The surface covered by this antibody Fv lay along one edge of the phenylacetic acid degradation protein PaaI, from Pseudomonadota. It took in a strand and its turn, a neighbouring strand, the loop following a helix, and the C-terminal tail. No experiment backs the structures or binding outcomes described here; all were computed.

Target: MYAADACSRSLGIEVLEVRPGYARARMPVRGDFLNGHQICHGGLVFTLADSTFAFACNSYNINTVAAGCSIEFLRPVAGGDVLTAEATEQTLNGRHGIYDIRVTNRAGETVAMFRGKSTQIKGTVIPVDR

Starting Fv: VH: QVQLQQSGPEDVKPGASVKISCKASGYTGFSFHQRWNWVKQSPGKGLEWLAHIQGDVPDKYNPSLKSRATLTVDKSSSTVYLELRSLTSEDSSVYYCARRVFGGRRPDEEYWGQGTTVTVSS VL: DIVMTQTPSSLPVSLGDQASISCRSSQSVRFTPTHTFLEWYLQKPGQSPKLLIYKVSNRASGVPDRFSGSGSGTDFTLKISRVEAEDLGIYYCFQWSHYPYTFGAGTKLELK

Predicted starting complex, target first:
């Protein structure tokens, strides 16, 4: 996931930090993200969480794919807010990892919780370049 | 091997600014599998972490800098800069840059510049 | 700020001795359930610091296997199984789990 994800870039998802087993990203909530009730579409909240999950599980430069996930939507998200997602590895057992992603709004309130299961596969995310 | 070359020593007066460069030779890009740190070493004191860059984005600064520091990146020259403003005698120190490469399956590597001595005297 | 307390401040040794250096943090430096960003550095006279150990126990590239790190939570140890002349200098522990990131005050490994 070293090359920028075109979907994430088009949505304005910015990676703030990557460490082994960890990532933090943010997404400003644009007006074109809102549904008919003037709240951010859940699919976009999901996309931020999923993208942040991908950065965390691919942080070891080992090609890693999602094997499953779940999300709980806890608060509506208003236009003009800024969402922050924080992905934290809970376990890595062999090639299988579990990651928790907490999505917070500008006020620090949790708006969604995401859990991802990852599976490491052959290859590297980027070519070795030293 | 990648080497980091820092700019030379600075003798300045209180209230001045300095801009220290750190250039990576043999380095061809900035990525999130890399982290650049700036570290200060004062005489008679140990090491103090100052700030870091993740990829090409400045992320965090030590609060002790009180907004007097700015990191910038020139990707075309593989150079990172630390600017320190409103210097006092307490800023007299050796300043290091370091570039960490997260290895994934391989061991991590870390490269350090030679250090830049800053002397603030009236 | 997390205070990193190293003991001893000075460790006189003979070449070939085993050496053990302690680093205690004022609060846990665990970052995630799987990672603690606790590191060890060596600074020889007139040189820049050099990374020895990262994530508690992993040796950095080029570091000899006589260096080992261990510990968890708040208590960490660096061991040198057989001290060589090139190992003399000042050892620092460093945590970068929790902002602001902090070093210990150092331990000087020196000849008796």

Antibody residues are marked HC (heavy chain) or LC (light chain) and numbered sequentially along each chain; unmarked residues belong to the target. Each mutant was made from, and compared with, the baseline: the leading design at that point.

## Mutant 1: HC R106L

HC R106, in CDR-H3, rested against V128 in the target's tail. With leucine there, binding held about steady, per the model. The leucine found no lasting partner, so the V128 contact was probably worth little. The starting design remained the baseline.

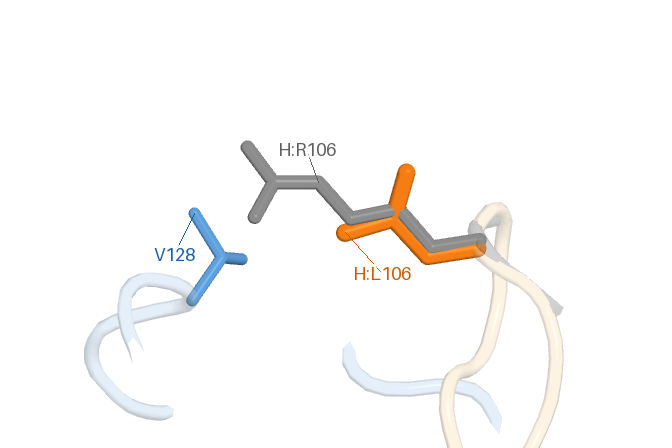
HC R106L near V128, with the old side chain gray, the new one orange and target residues blue. In every panel, a dashed line is a polar contact in that particular model; only those that persist from model to model count as bonds in the text.

## Mutant 2: HC F32W, LC T34K, LC F37Y

HC F32, in CDR-H1, lay on V15 and V18. In CDR-L1, LC T34 hydrogen-bonded to E89 and touched T91, while LC F37 covered R19 and P20. The trio was computed to bind more weakly and was set aside.

The tryptophan reached M1, V18, F55, N58 and S59, and the tyrosine added a hydrogen bond to the P20 backbone. The lysine, however, lost the bond to E89, and LC P33 left Q90. Those losses may have mattered, but no single mutation could be blamed from this mutant alone.

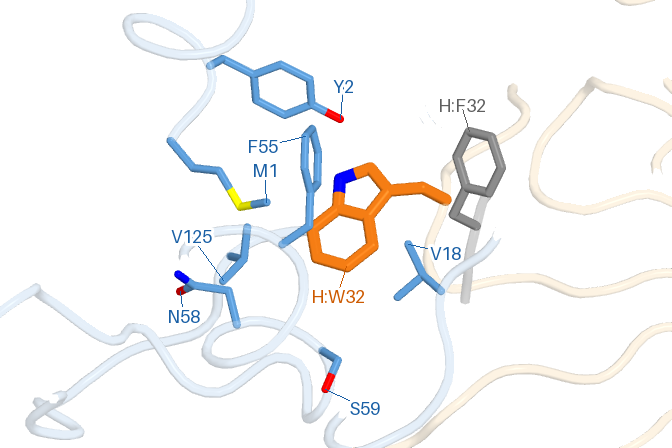
HC F32W among target residues including V18, F55, N58 and S59.

## Mutant 3: HC G104S, HC R105F, LC F37H

In CDR-H3, HC G104 grazed Y60 and HC R105 leaned on I62; LC F37 covered R19 and P20. Predicted affinity fell sharply, and the mutant was discarded. The model could not place it reliably, leaving no contacts to interpret. Lost glycine flexibility or a more polar ring over P20 were possible causes.

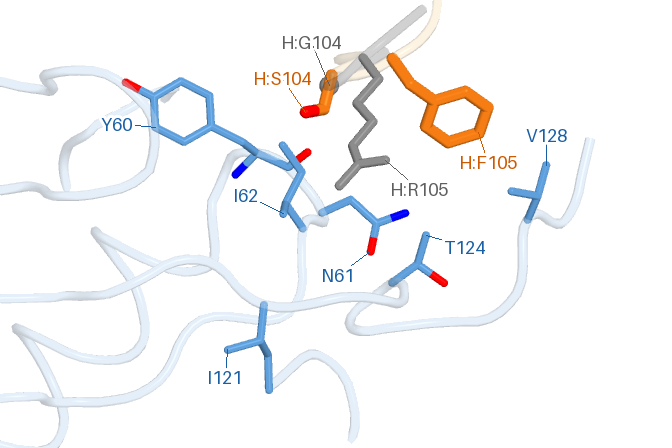
HC R105F and HC G104S near Y60, N61 and I62, with the mutant laid onto the earlier pose.

## Mutant 4: HC H33Q, HC D56L, HC R106E

HC H33, in CDR-H1, touched N61 and I126. HC D56, in CDR-H2, had no regular partner, and HC R106 touched V128. Modelled binding rose, and all three mutations passed into the new baseline.

The glutamine kept both of the histidine's partners, while neither the leucine nor the glutamate made a stable contact. The contacts therefore did not explain the gain, and credit belonged to the set as a whole.

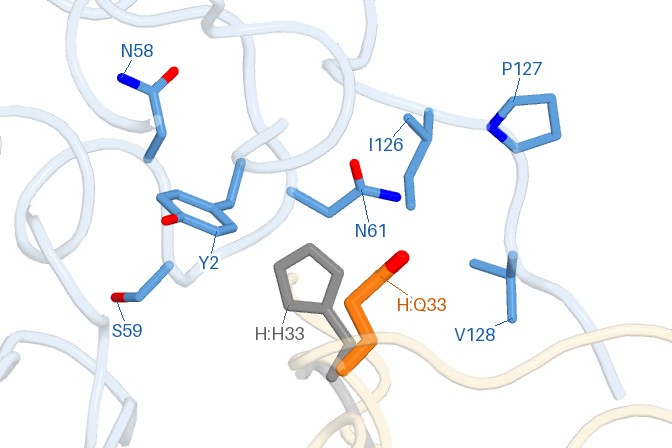
HC H33Q with nearby target residues including N58, S59, N61 and I126.

## Mutant 5: HC R105L

HC R105 lay against I62. The calculation gave essentially unaltered binding for leucine, and the baseline stood. Leucine still met I62, although HC Q33 lost touch with N61. Arginine's long aliphatic stem can serve as a hydrophobic surface, and that, more than its charge, was probably what I62 used.

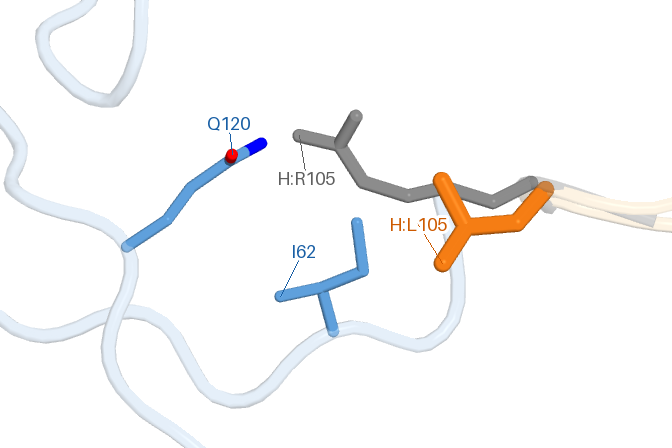
HC R105L beside I62 and Q120.

## Mutant 6: HC Y27R, HC V57D, HC Y111F

HC Y27 rested on D129 and HC Y111 hydrogen-bonded to R130, both at the tip of the tail. HC V57 skimmed E14 and V15. Predicted affinity stayed about the same, so none of these was kept.

The arginine only brushed D129, the phenylalanine had no hydroxyl to offer R130, and the aspartate sat loosely by L16 and E17. HC D59 also lost its salt bridge to R24, along with an unfavourable approach to E17. Either these interactions were minor or their effects cancelled.

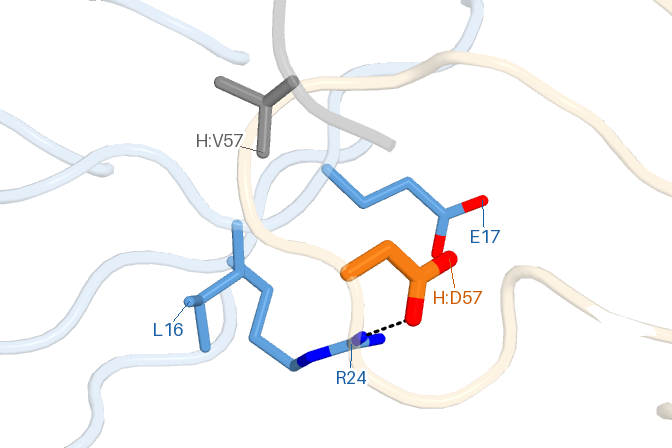
HC V57D near L16, E17 and R24, with the old binder laid onto the new pose.

## Mutant 7: HC T28S

HC T28, in CDR-H1, made only glancing contact with D129. Binding held roughly level in the model, and threonine was retained. Serine, one methyl group smaller, made no persistent contact, as might be expected at the rim of an interface.

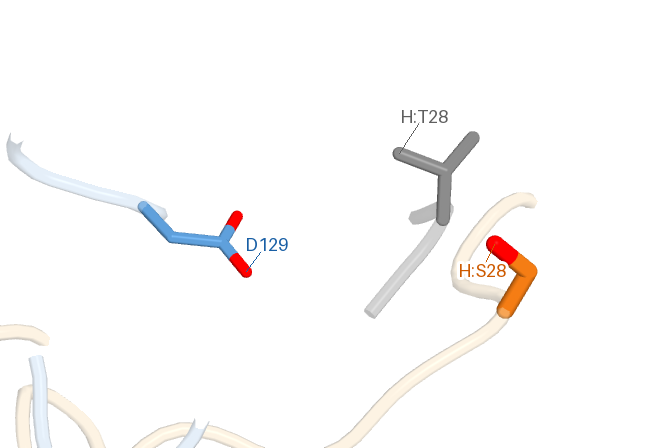
HC T28S near D129.

## Mutant 8: LC F31S

LC F31, in CDR-L1, lay across R19 and Y22. Weaker binding was computed for serine, which was not adopted.

The serine hydrogen-bonded to R19 but no longer reached Y22. Further bonds appeared from the LC S97 backbone to R19 and from HC Q33 to the N58 backbone. Exposed hydrogen bonds compete with water, and these apparently could not repay the loss of an aromatic face.

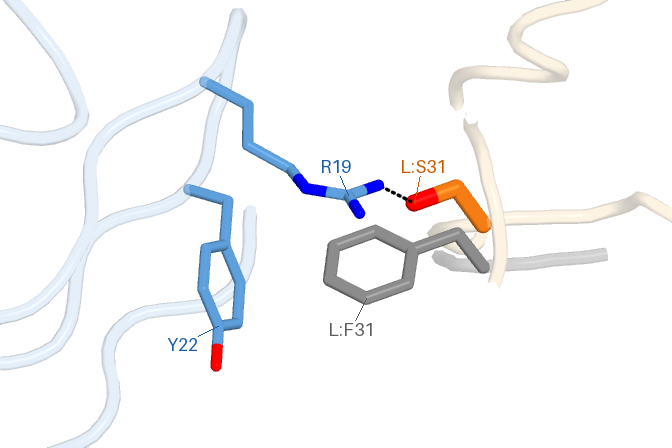
LC F31S beside R19 and Y22.

## Mutant 9: LC F37Y

This mutation from mutant 2 was now tested alone, on the ring covering R19 and P20. Predicted affinity went down, and the baseline kept phenylalanine.

The tyrosine stayed on R19 and hydrogen-bonded to the P20 backbone, but lost its nonpolar contact with that proline. HC Q33 also left I126. The site seemed to prefer a plain hydrophobic ring, consistent with the poorer predictions for both earlier mutants that put a polar group here.

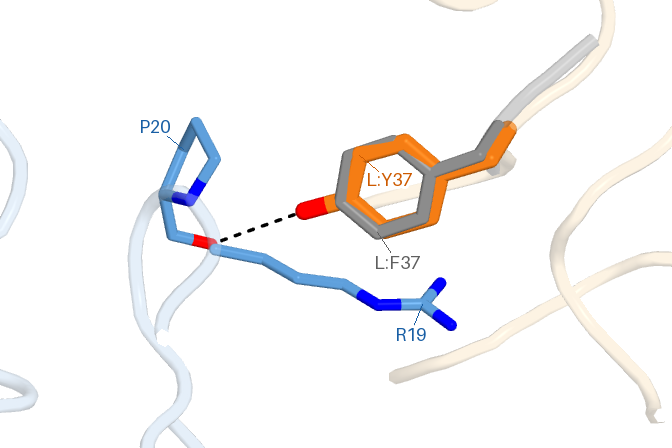
LC F37Y beside R19 and P20.

## Mutant 10: HC G26N, HC T28N, HC R105Y

HC G26 had no consistent partner, HC T28 grazed D129, and HC R105 lay against I62. Binding dropped, according to the model, and the mutant was left behind. Both asparagines merely skirted D129, and the tyrosine preserved the I62 contact. Nothing in these contacts accounted for the decline or singled out one mutation.

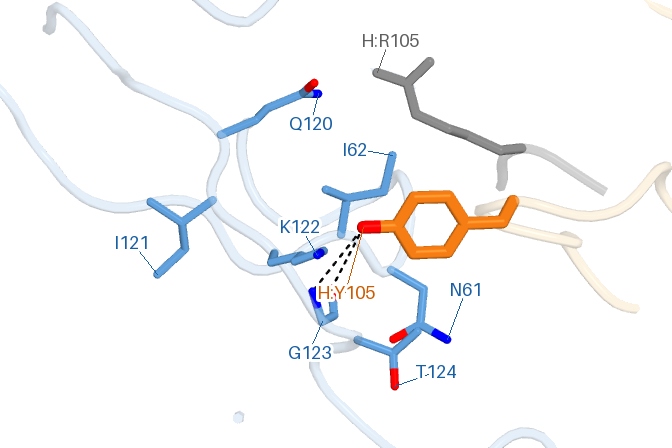
HC R105Y with target residues including N61, I62 and Q120.

## Mutant 11: HC G104P

HC G104 sat just within reach of Y60. The proline mutant was computed to bind less tightly, so glycine stayed. Proline touched N61, while HC Q33 lost I126. Glycine permits backbone angles that other residues resist, and CDR-H3 may have needed that freedom, an idea that also fitted mutant 3.

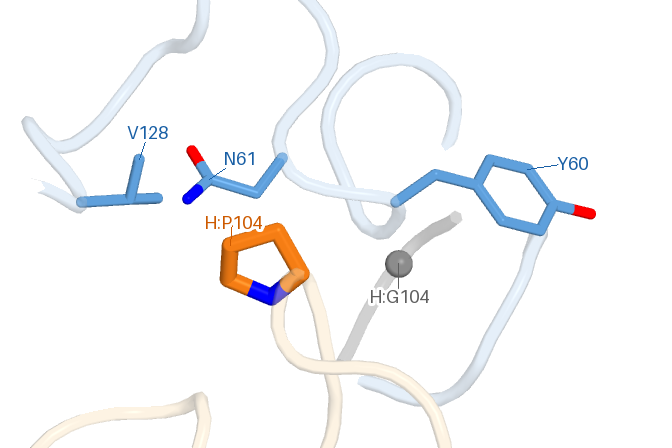
HC G104P near Y60, N61 and V128.

## Mutant 12: HC F32G

HC F32 set its ring on V15 and V18. Predicted affinity plunged with glycine, and the baseline was unchanged. No trustworthy binding arrangement emerged. The ring was probably a hydrophobic anchor, although glycine may also have loosened CDR-H1.

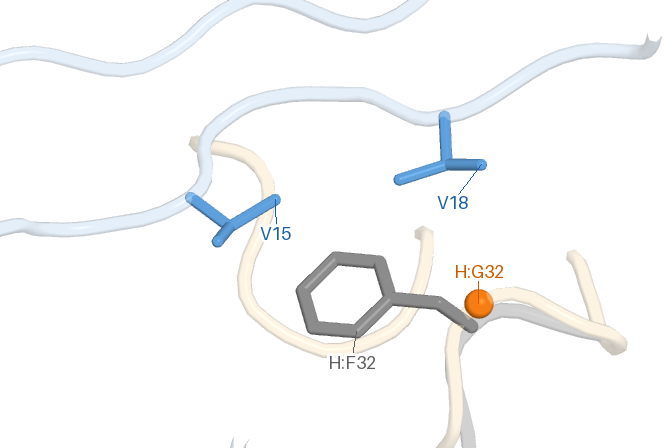
HC F32G near V15 and V18, with the mutant laid onto the earlier pose.

## Mutant 13: HC G29F, HC Q34Y, LC W96Q

HC G29 and HC Q34 lay at the fringe of D129. LC W96, in CDR-L3, pressed against R19 and also hydrogen-bonded to it through its own backbone. Modelled binding fell steeply, and all three mutations were dropped.

Neither new HC ring engaged the target. The glutamine kept the backbone bond, but the tryptophan's contact with R19 was gone. Aromatic rings pair well with arginine, making that a plausible cause, though the HC mutations could have distorted their loop.

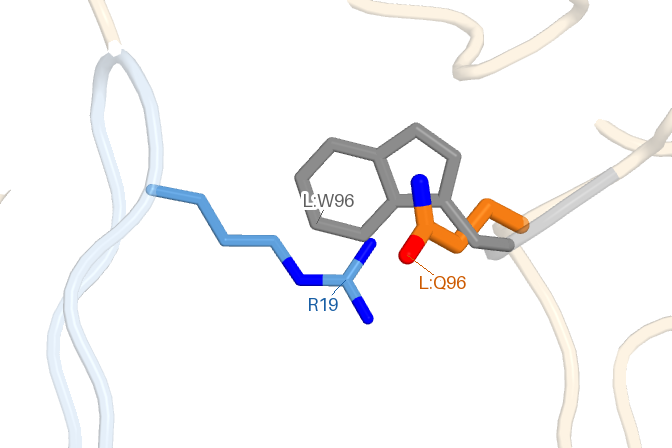
LC W96Q beside R19.

## Mutant 14: LC F31W

LC F31, spanning R19 and Y22, was this time replaced by tryptophan. Much tighter binding was computed, and this mutant became the baseline.

The indole kept both partners and extended to E17. The antibody also shifted on the target: HC F32 exchanged V15 for F55, N58 and S59, HC Q33 left I126, and HC D59 was no longer close to the like-charged E17. Serine, phenylalanine and tryptophan thus ranked in order of size, suggesting that a broad aromatic surface suited this spot, though the shift may have contributed.

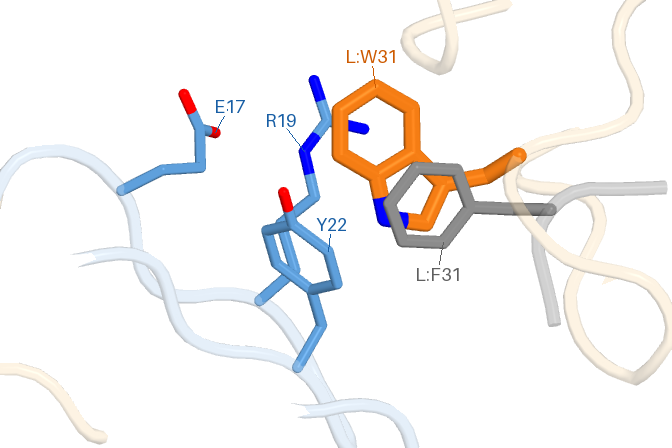
LC F31W beside E17, R19 and Y22.

## Mutant 15: HC R35E

HC R35, in CDR-H1, sat close to R19, positive beside positive. Predicted affinity for the glutamate mutant went down sharply, and arginine was kept.

The glutamate formed no lasting contact with R19 or any other target residue, and HC F32 moved from N58 and S59 back to V15. HC R35 had formed a salt bridge with E17 in the starting design, so an acid here may have been repelled by E17. One like-charge pair was a poor guide to the whole neighbourhood.

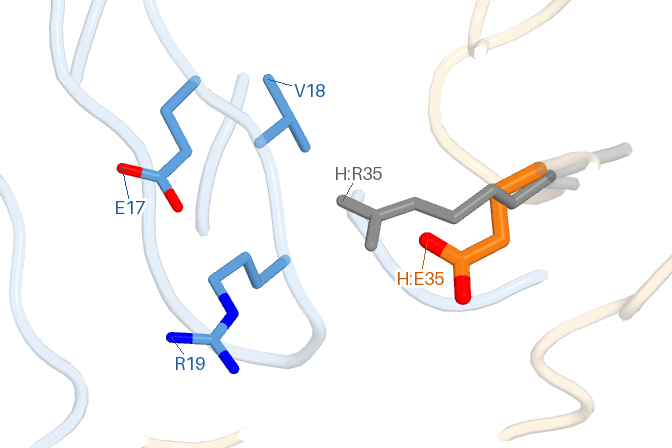
HC R35E near E17, V18 and R19.

## What the target wanted

The best design overall was mutant 14, carrying HC H33Q, HC D56L, HC R106E and LC F31W. It was predicted to bind far better than the start, with a confidently modelled interface.

Final Fv: VH: QVQLQQSGPEDVKPGASVKISCKASGYTGFSFQQRWNWVKQSPGKGLEWLAHIQGLVPDKYNPSLKSRATLTVDKSSSTVYLELRSLTSEDSSVYYCARRVFGGREPDEEYWGQGTTVTVSS VL: DIVMTQTPSSLPVSLGDQASISCRSSQSVRWTPTHTFLEWYLQKPGQSPKLLIYKVSNRASGVPDRFSGSGSGTDFTLKISRVEAEDLGIYYCFQWSHYPYTFGAGTKLELK

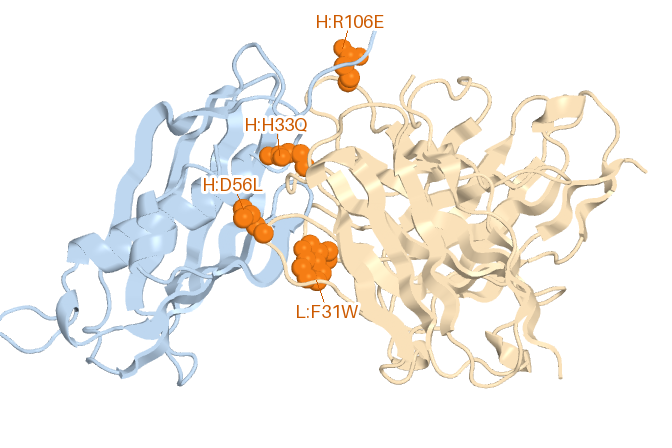
The final complex, with the target pale blue, the binder pale orange and side chains differing from the start as orange spheres.

The predictions favoured aromatic cover around R19, P20 and Y22: tryptophan at LC 31, phenylalanine at LC 37 and, less certainly, tryptophan at LC 96. LC Y101 and the backbones of LC W96 and LC S97 supplied hydrogen bonds to R19. A second anchor was the hydrophobic ring of HC F32, against V18, F55, N58 and S59. HC Q33 bonded to the N58 backbone, HC K60 paired with E17, and LC T34 and LC H35 held E89, though none of these was tested alone.

The models also favoured keeping arginine at HC 35 and glycine at HC 104. Against I62, HC 105 accepted arginine or leucine, and contacts with the tip of the tail seemed to offer little. The changes to avoid, by these predictions, were stripping away the aromatic anchors, trading their nonpolar contacts for hydrogen bonds, putting proline at HC 104, and placing an acid at HC 35.